How can a small binding domain cover oily side chains on a protein surface while also accommodating the charges around them? That is the problem posed by a mostly helical site on a DUF4911 domain-containing protein from Desulfovibrionaceae, where phenylalanine, leucine and alanine lie among arginines and acidic residues. The binder is a nanobody of 117 residues. All structures here are models, and every verdict on binding comes from computation rather than measurement.

Target sequence: MSRRAPRIPKAPPPPARSGRLYVLLAKADIARFRFLLEARDNLALFTVLDPHRAALKVVFPPDREAEVRAALAQIATEIPLCVVEPRLSSS

Starting nanobody: QVQLQESGGGLVEAGGSLRLSCLGSGLTSSDYTIGWFRQAPGKEREFVASIRLRTGSTNYADSVKGRFTISRDNAKNTVYLQMSSLKPEDTAVYYCAGASKGKPSVWGQGTQVTVSS

Backbone model:
Amino acid sequence: MSRRAPRIPKAPPPPARSGRLYVLLAKADIARFRFLLEARDNLALFTVLDPHRAALKVVFPPDREAEVRAALAQIATEIPLCVVEPRLSSS
Amino acid sequence: QVQLQESGGGLVEAGGSLRLSCLGSGLTSSDYTIGWFRQAPGKEREFVASIRLRTGSTNYADSVKGRFTISRDNAKNTVYLQMSSLKPEDTAVYYCAGASKGKPSVWGQGTQVTVSS
């Protein structure tokens, strides 16, 4: 692995094809989060990583990362949530 | 600018039916998703159903699928929640909510639904 390359347990190459962010929130807020996210023209999709805890993987085209971060920041003003960066060295 | 007002709540016997209405003002912006949420005493607010006004696309919580139907009448700026086969556990304050890109969500003040056994 080169210094530019990821340094975590391996997945496909750095996702030039898909951006990802992780969101932590209360399980009870997942439906409200989906409601708010879906109002943004299918900007991003998410998968529940843990059905007993609210850890979500948000996936989006890499060139729309700034839009996704802005949407999550707006949602965060209404729903307590934490955005967690991919651990990867992915740059 | 957008305001939402719920109506149609009341007391109903288990197994009964009730229709809630959500009247919106300022919905001339065509890309709202309108949803129903509910909150029982001592519980967190939970999602019930939603409809995207532009497309009519709907979503339902598993707990209400097959019993509740969300619909819209865009000419009247109104979204309906038809509730059937009501159970005591459906007792809650029901809130209408609106979401649109780039705008804070909008919430009504709520309407009480009480289902007696």
């Amino acid at each position: 692995m080169s210094r530019r390359a990821p340094r975590i347990p391996k997945a496909p190459p750095p996702p030039a094809r898909s951006g990802r962010l992780y969101v932590l929130l209360a399980k009870a807020d997942i439906a409200r989060f989906r409601f708010l996210l879906e109002a943004r023209d299918n900007l991003a999709l998410f998968t529940v990583l843990d059905p007993h805890r609210a850890a979500l993987k948000v996936v989006f085209p890499p060139d729309r990362e700034a839009e996704v971060r802005a949407a999550l920041a707006q949602i965060a003003t209404e729903i307590p949530l934490c955005v967690v960066e991919p651990r990867l060295s992915s740059s | 600018q957008v305001q939402l007002q719920e109506s149609g709540g009341g007391l109903v016997e288990a197994g009964g039916s009730l229709r809630l209405s959500c009247l919106g003002s300022g919905l001339t912006s065509s890309d709202y998703t309108i949803g129903w949420f509910r909150q029982a005493p001592g519980k967190e607010r939970e999602f019930v159903a939603s409809i995207r006004l532009r497309t009519g696309s709907t979503n339902y919580a598993d707990s209400v699928k097959g019993r509740f139907t969300i619909s819209r009448d865009n000419a009247k700026n109104t979204v309906y929640l038809q509730m059937s086969s009501l159970k005591p556990e459906d007792t809650a304050v029901y809130y209408c909510a609106g979401a649109s890109k780039g705008k804070p969500s909008v919430w009504g003040q709520g309407t009480q639904v009480t289902v007696s056994s």

Residues are numbered sequentially along each chain, without an antibody numbering scheme. Each variant makes one replacement in the baseline, the best design up to that point.

In the starting model, the binder's T33, F37, S50, A97 and A99 gather around the target's F35. The binder's framework also meets the target's A28, A31 and R32, while CDR2 reaches the target's E38 and D41, and CDR3 its R40 and E78.

## Variant 1: P104->Y

What happens when P104->Y puts an aromatic ring into the binder's CDR3?

Result: The modelled interface deteriorates sharply. Proline only grazes the target's E78, and with tyrosine the nanobody has no reliable placement on the target. There are no new contacts to interpret, though the ring may be too large for this spot. The starting design remains the baseline.

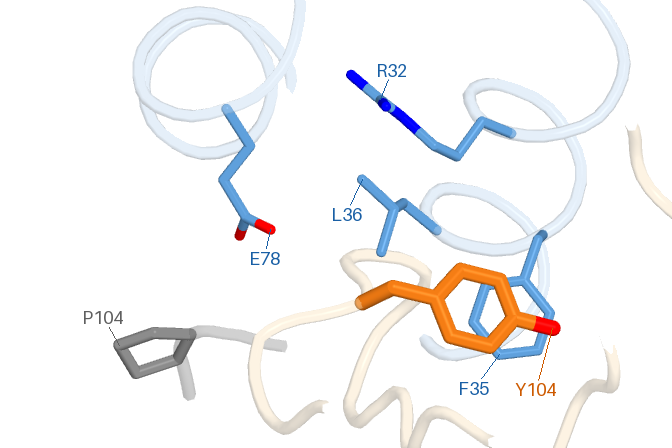
P104->Y laid onto the baseline's pose near target R32, F35, L36 and E78, with the old side chain gray, the new one orange and target residues blue. In every panel, a dashed line is a polar contact in that particular model; only those that persist from model to model count as bonds in the text.

## Variant 2: S50->R

How does S50->R, a change from small and neutral to long and positive in CDR2, affect the design?

Result: Predicted affinity is higher, and this variant becomes the baseline. Like serine, arginine lies against the target's F35, but it offers a longer surface and brings positive charge near the target's E38, either of which may help. The surroundings also adjust. The binder's F37 takes over from its F47 in contacting target A31, and binder R52 gains a hydrogen bond to the backbone of target E38 as binder N59 loses its bond to that residue.

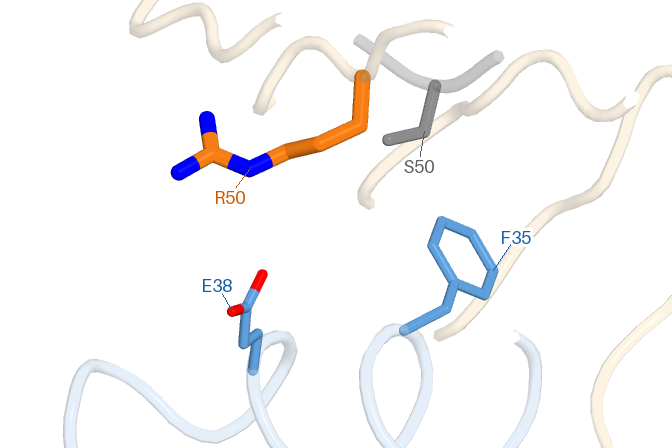
S50->R with target F35 and E38.

## Variant 3: T33->I

In CDR1, what follows from exchanging a hydroxyl for more hydrocarbon with T33->I?

Result: The modelled interface improves. In the baseline, threonine only brushes the target's F35 and A39, whereas isoleucine rests against both and against E38. It keeps threonine's branched shape while being larger and nonpolar, so it probably fills this patch of helix more completely. The baseline now carries both S50->R and T33->I.

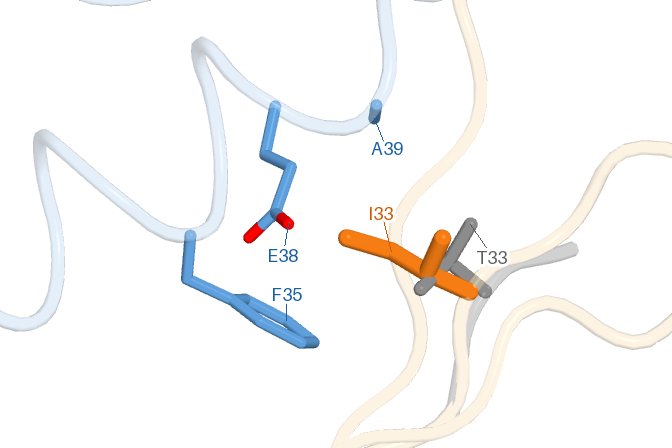
T33->I with target F35, E38 and A39.

## Variant 4: R50->P

What is the effect of R50->P, which places a compact, rigid residue in CDR2?

Result: The replacement is predicted to be very harmful. In the current baseline, binder R50 both leans on the target's F35 and forms a salt bridge with its E38; proline keeps no stable contact. The binder's F37 also leaves target R32, and its K101 leaves target R40. New contacts from binder E44 to target K27, and from binder F47 to target R34 and F35, suggest a shifted pose. Proline may distort the backbone in addition to removing arginine's interactions, so R50 stays.

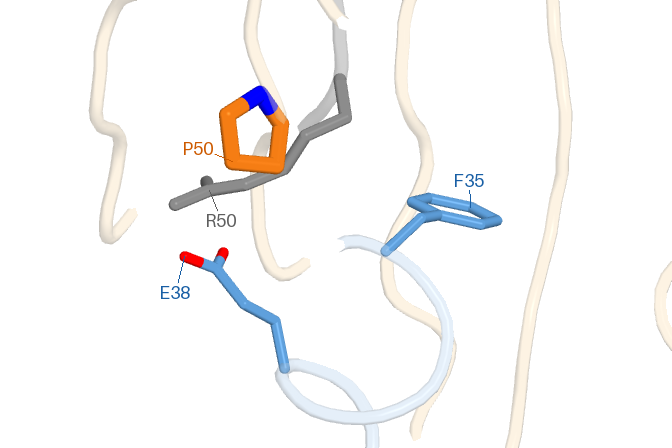
R50->P with target F35 and E38.

## Variant 5: R52->Y

Nearby in CDR2, how does the binder respond to R52->Y?

Result: Predicted affinity is much lower, and the baseline is unchanged. Arginine donates a hydrogen bond to the backbone of the target's E38. Tyrosine also bonds to that backbone and adds packing against the same residue, so the contacts do not explain the drop. One possibility is that positive charge matters beside the target's acidic E38 and D41; R52 pairs with D41 in the starting model.

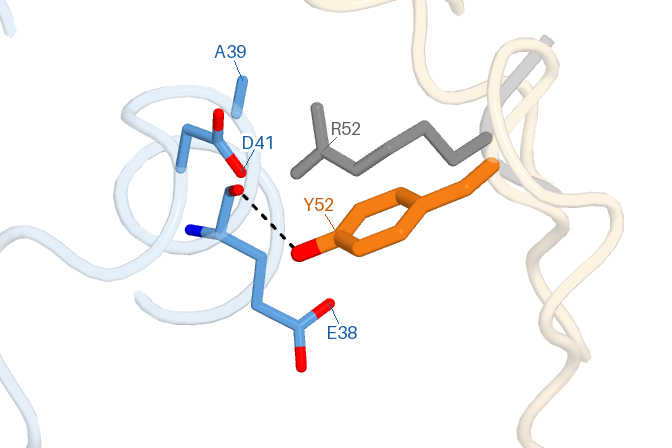
R52->Y with target E38, A39 and D41.

## Variant 6: A99->I

What does A99->I do by enlarging a nonpolar side chain in CDR3?

Result: It is predicted to be severely harmful. Alanine's methyl group sits against the target's F35, while the isoleucine variant yields no trustworthy model of the complex. A likely reading is that alanine already fills the available space, leaving a larger group to hold the surfaces apart. A99 is retained.

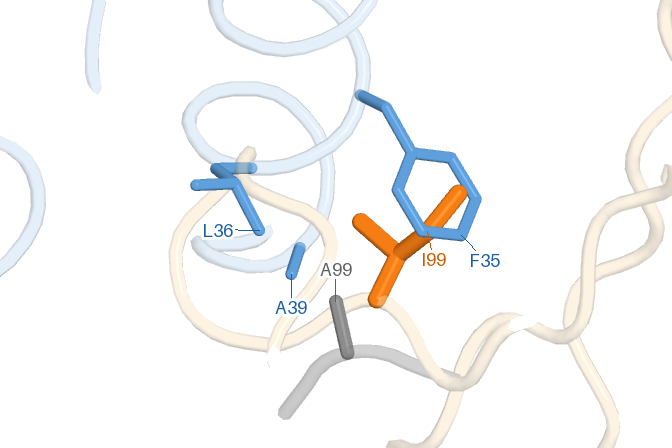
A99->I laid onto the baseline's pose beside target F35, L36 and A39.

## Variant 7: S105->R

The binder's S105, in CDR3, faces the target's E78. What comes of S105->R?

Result: The modelled interface deteriorates badly, and serine stays. Serine hydrogen-bonds to E78 through both its backbone and its side chain. Arginine could in principle pair with the glutamate, but no dependable binding arrangement emerges. These short-range bonds may require a closeness that a long side chain disturbs.

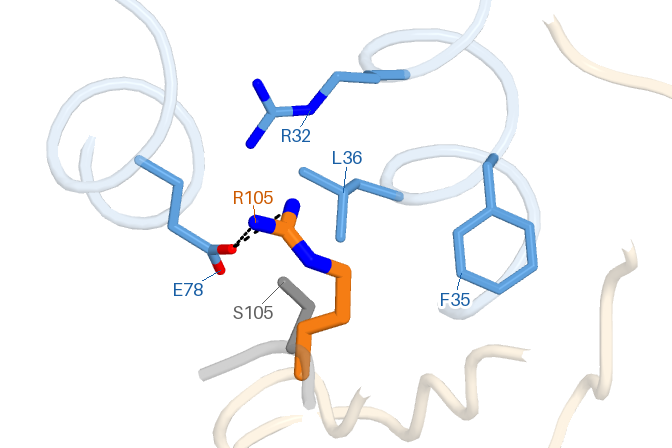
S105->R with target R32, F35, L36 and E78.

## Variant 8: S105->H

How does a polar ring fare at the same position, with S105->H?

Result: Predicted affinity is far lower than the baseline's. Histidine preserves both kinds of hydrogen bond to the target's E78 and adds packing against L36 and E78, so the contacts alone give no reason for the loss. Taken with the arginine variant, the result suggests that this position suits a small residue, and S105 is kept.

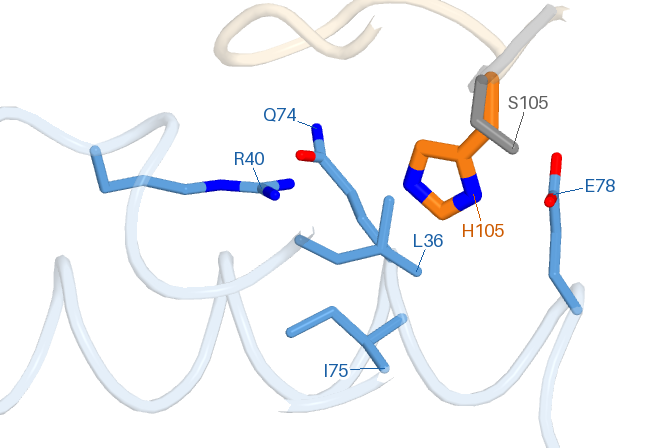
S105->H with target L36, R40, Q74, I75 and E78.

## Variant 9: K101->E

What happens when K101->E reverses a charge in CDR3?

Result: The reversal is predicted to be harmless, though it offers no gain and the baseline keeps lysine. K101 lies along the target's R40 and forms a salt bridge with its E67. Glutamate maintains the R40 contact but puts like charges together at E67, and binder F37 loses its contact with target R32. The salt bridge evidently contributes little on balance, perhaps because a position between oppositely charged target residues can accommodate either sign.

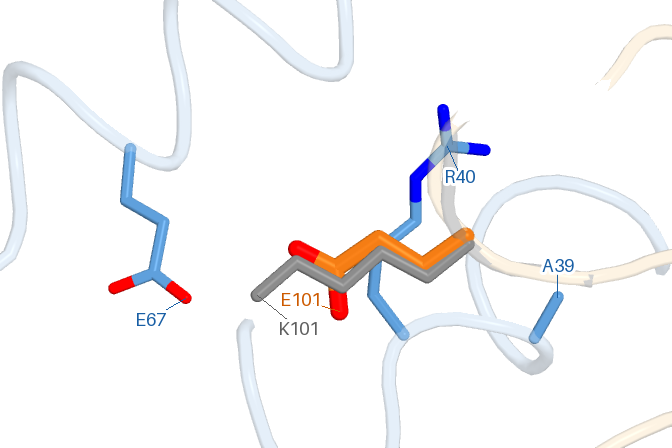
K101->E with target A39, R40 and E67.

## Variant 10: A99->V

Valine is intermediate in size between alanine and isoleucine. How does A99->V compare with the baseline?

Result: Predicted affinity is lower, although the loss is milder than with isoleucine. Valine keeps alanine's contact with the target's F35 and extends to L36 and A39. Meanwhile, binder I33 loses target A39 and binder K101 loses target R40. The added bulk seems to win contacts at its neighbours' expense, and alanine stays.

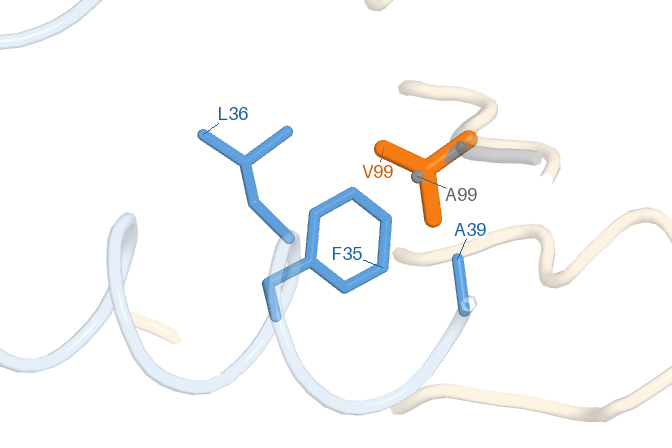
A99->V with target F35, L36 and A39.

## Variant 11: G102->T

What is the consequence of giving a CDR3 glycine a side chain with G102->T?

Result: The modelled interface is about as good as before, and the baseline stands. Glycine's backbone hydrogen-bonds to the target's Q74, whereas threonine makes no lasting contact with the target. The salt bridge from binder K101 to target E67 also disappears. Both interactions appear dispensable, in agreement with the tolerance seen at K101.

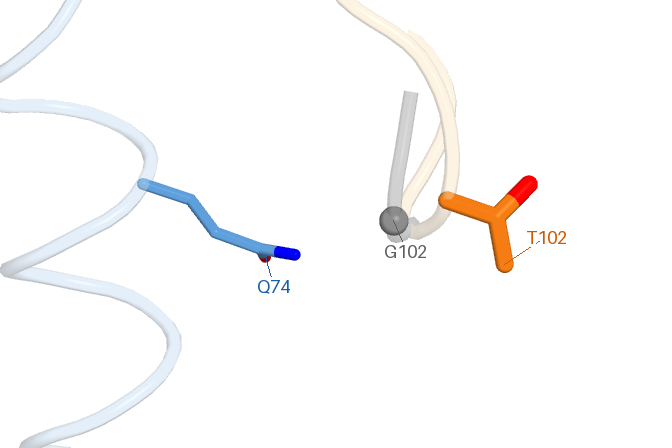
G102->T with target Q74.

## Variant 12: G35->R

The binder's G35, in CDR1, lies near the target's F35. What does G35->R do?

Result: The replacement is predicted to be strongly harmful. Glycine makes only glancing contact with the target's ring, and the arginine variant cannot be placed on the target with confidence. The absence of a side chain may be what leaves room for that ring among the surrounding binder residues. G35 remains.

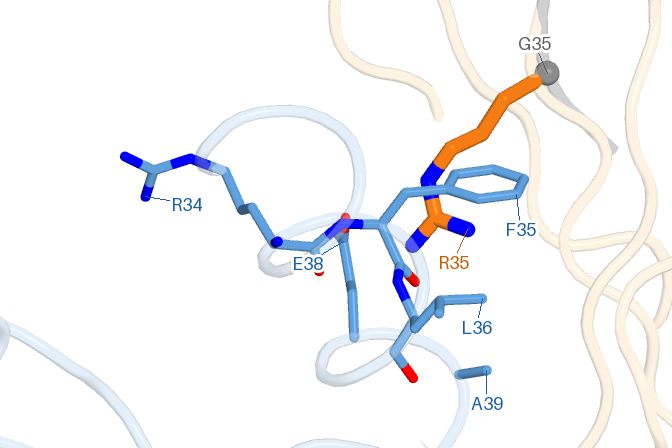
G35->R laid onto the baseline's pose near target R34, F35, L36, E38 and A39.

## Variant 13: P104->S

How does the design respond when P104->S puts a small polar residue in CDR3?

Result: Predicted affinity is essentially unchanged, so proline is kept. Both residues just skim the target's Q74 and E78. Proline's ring and rigidity therefore seem unnecessary here, and the difference from tyrosine points toward a limit on size.

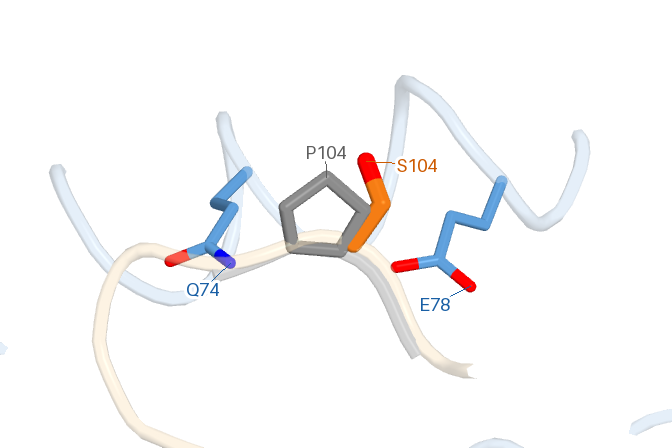
P104->S with target Q74 and E78.

## Variant 14: P104->F

What about P104->F, which supplies tyrosine's ring without its hydroxyl?

Result: The modelled interface deteriorates greatly, leaving the baseline in place. Proline's light touch on the target's Q74 and E78 gives way to a complex with no well-defined arrangement. Both aromatic residues fare poorly while serine is tolerated, making bulk a more plausible cause than the hydroxyl.

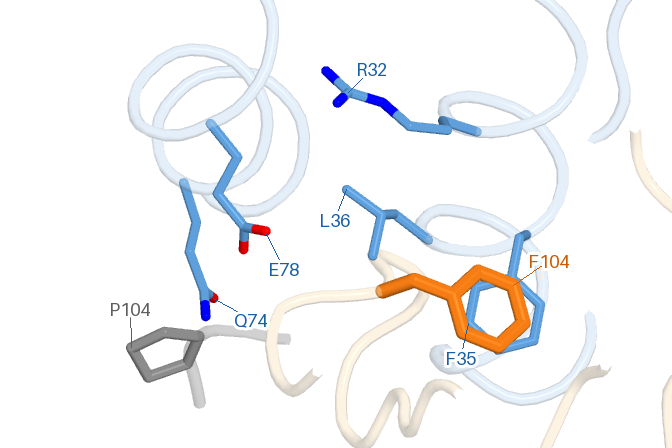
P104->F laid onto the baseline's pose near target R32, F35, L36, Q74 and E78.

## Variant 15: R52->N

What follows when R52->N puts a short, neutral amide in CDR2?

Result: Predicted affinity is substantially lower, and arginine stays. The hydrogen bond to the backbone of the target's E38 is lost, and asparagine finds no consistent partner on the target. The binder's R45 also comes close to the similarly charged target R32. Since tyrosine keeps the hydrogen bond and still does badly, the shared loss of arginine's charge or shape is the likelier explanation for both.

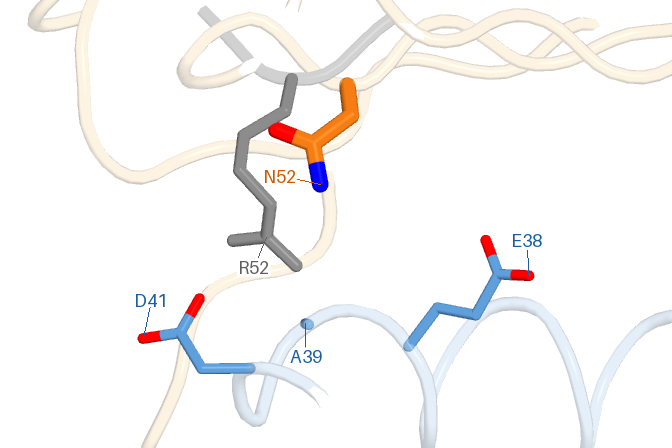
R52->N with target E38, A39 and D41.

## Variant 16: A99->P

How does A99->P, which constrains the CDR3 backbone, affect the complex?

Result: This replacement is predicted to be highly harmful and is not carried forward. Alanine nestles against the target's F35, but with proline the model settles on no convincing placement. Proline adds bulk, as valine and isoleucine do, and also removes a backbone hydrogen-bond donor. Either could upset a close fit.

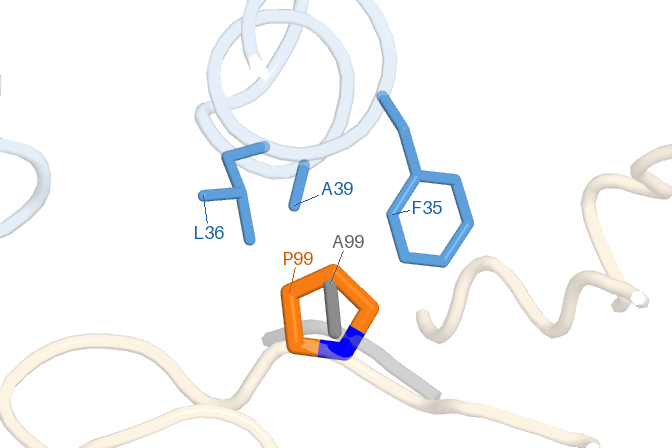
A99->P with target F35, L36 and A39.

## What this target wants from a binder

The best design combines S50->R and T33->I. Its predicted affinity is much higher than that of the start, and its interface is modelled with moderate confidence.

Final nanobody: QVQLQESGGGLVEAGGSLRLSCLGSGLTSSDYIIGWFRQAPGKEREFVARIRLRTGSTNYADSVKGRFTISRDNAKNTVYLQMSSLKPEDTAVYYCAGASKGKPSVWGQGTQVTVSS

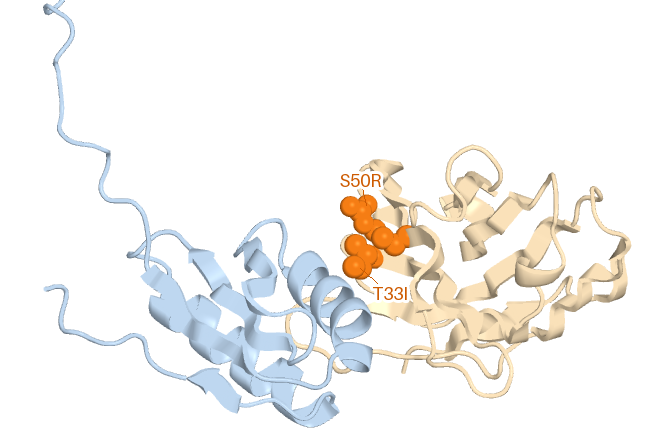
The final complex, with the target pale blue, the binder pale orange and the side chains that differ from the start as orange spheres.

The predictions favor a snug enclosure for the target's F35, formed by the binder's I33, F37, R50, A97 and A99. Binder position 33 benefits from a branched nonpolar side chain, while position 99 does best with alanine and position 35 prefers glycine to arginine. The binder's F37 and W107 also cover target R32, and its E44 meets target A28, although these framework residues and A97 are untested.

Beside the target's E38, the predictions favor arginine at binder positions 50 and 52, one pairing with the acid and the other bonding to its backbone. At the target's E78, they favor a small hydrogen-bonding serine at binder position 105, next to a compact proline or serine at 104. Binder positions 101 and 102 appear more forgiving.

The changes to avoid, on these predictions, are added bulk at binder positions 35, 99, 104 and 105, proline at 50 or 99, and loss of arginine at 52. Extra contacts alone are a poor guide: a larger side chain seems to help only where there is room for it and its neighbours keep their hold.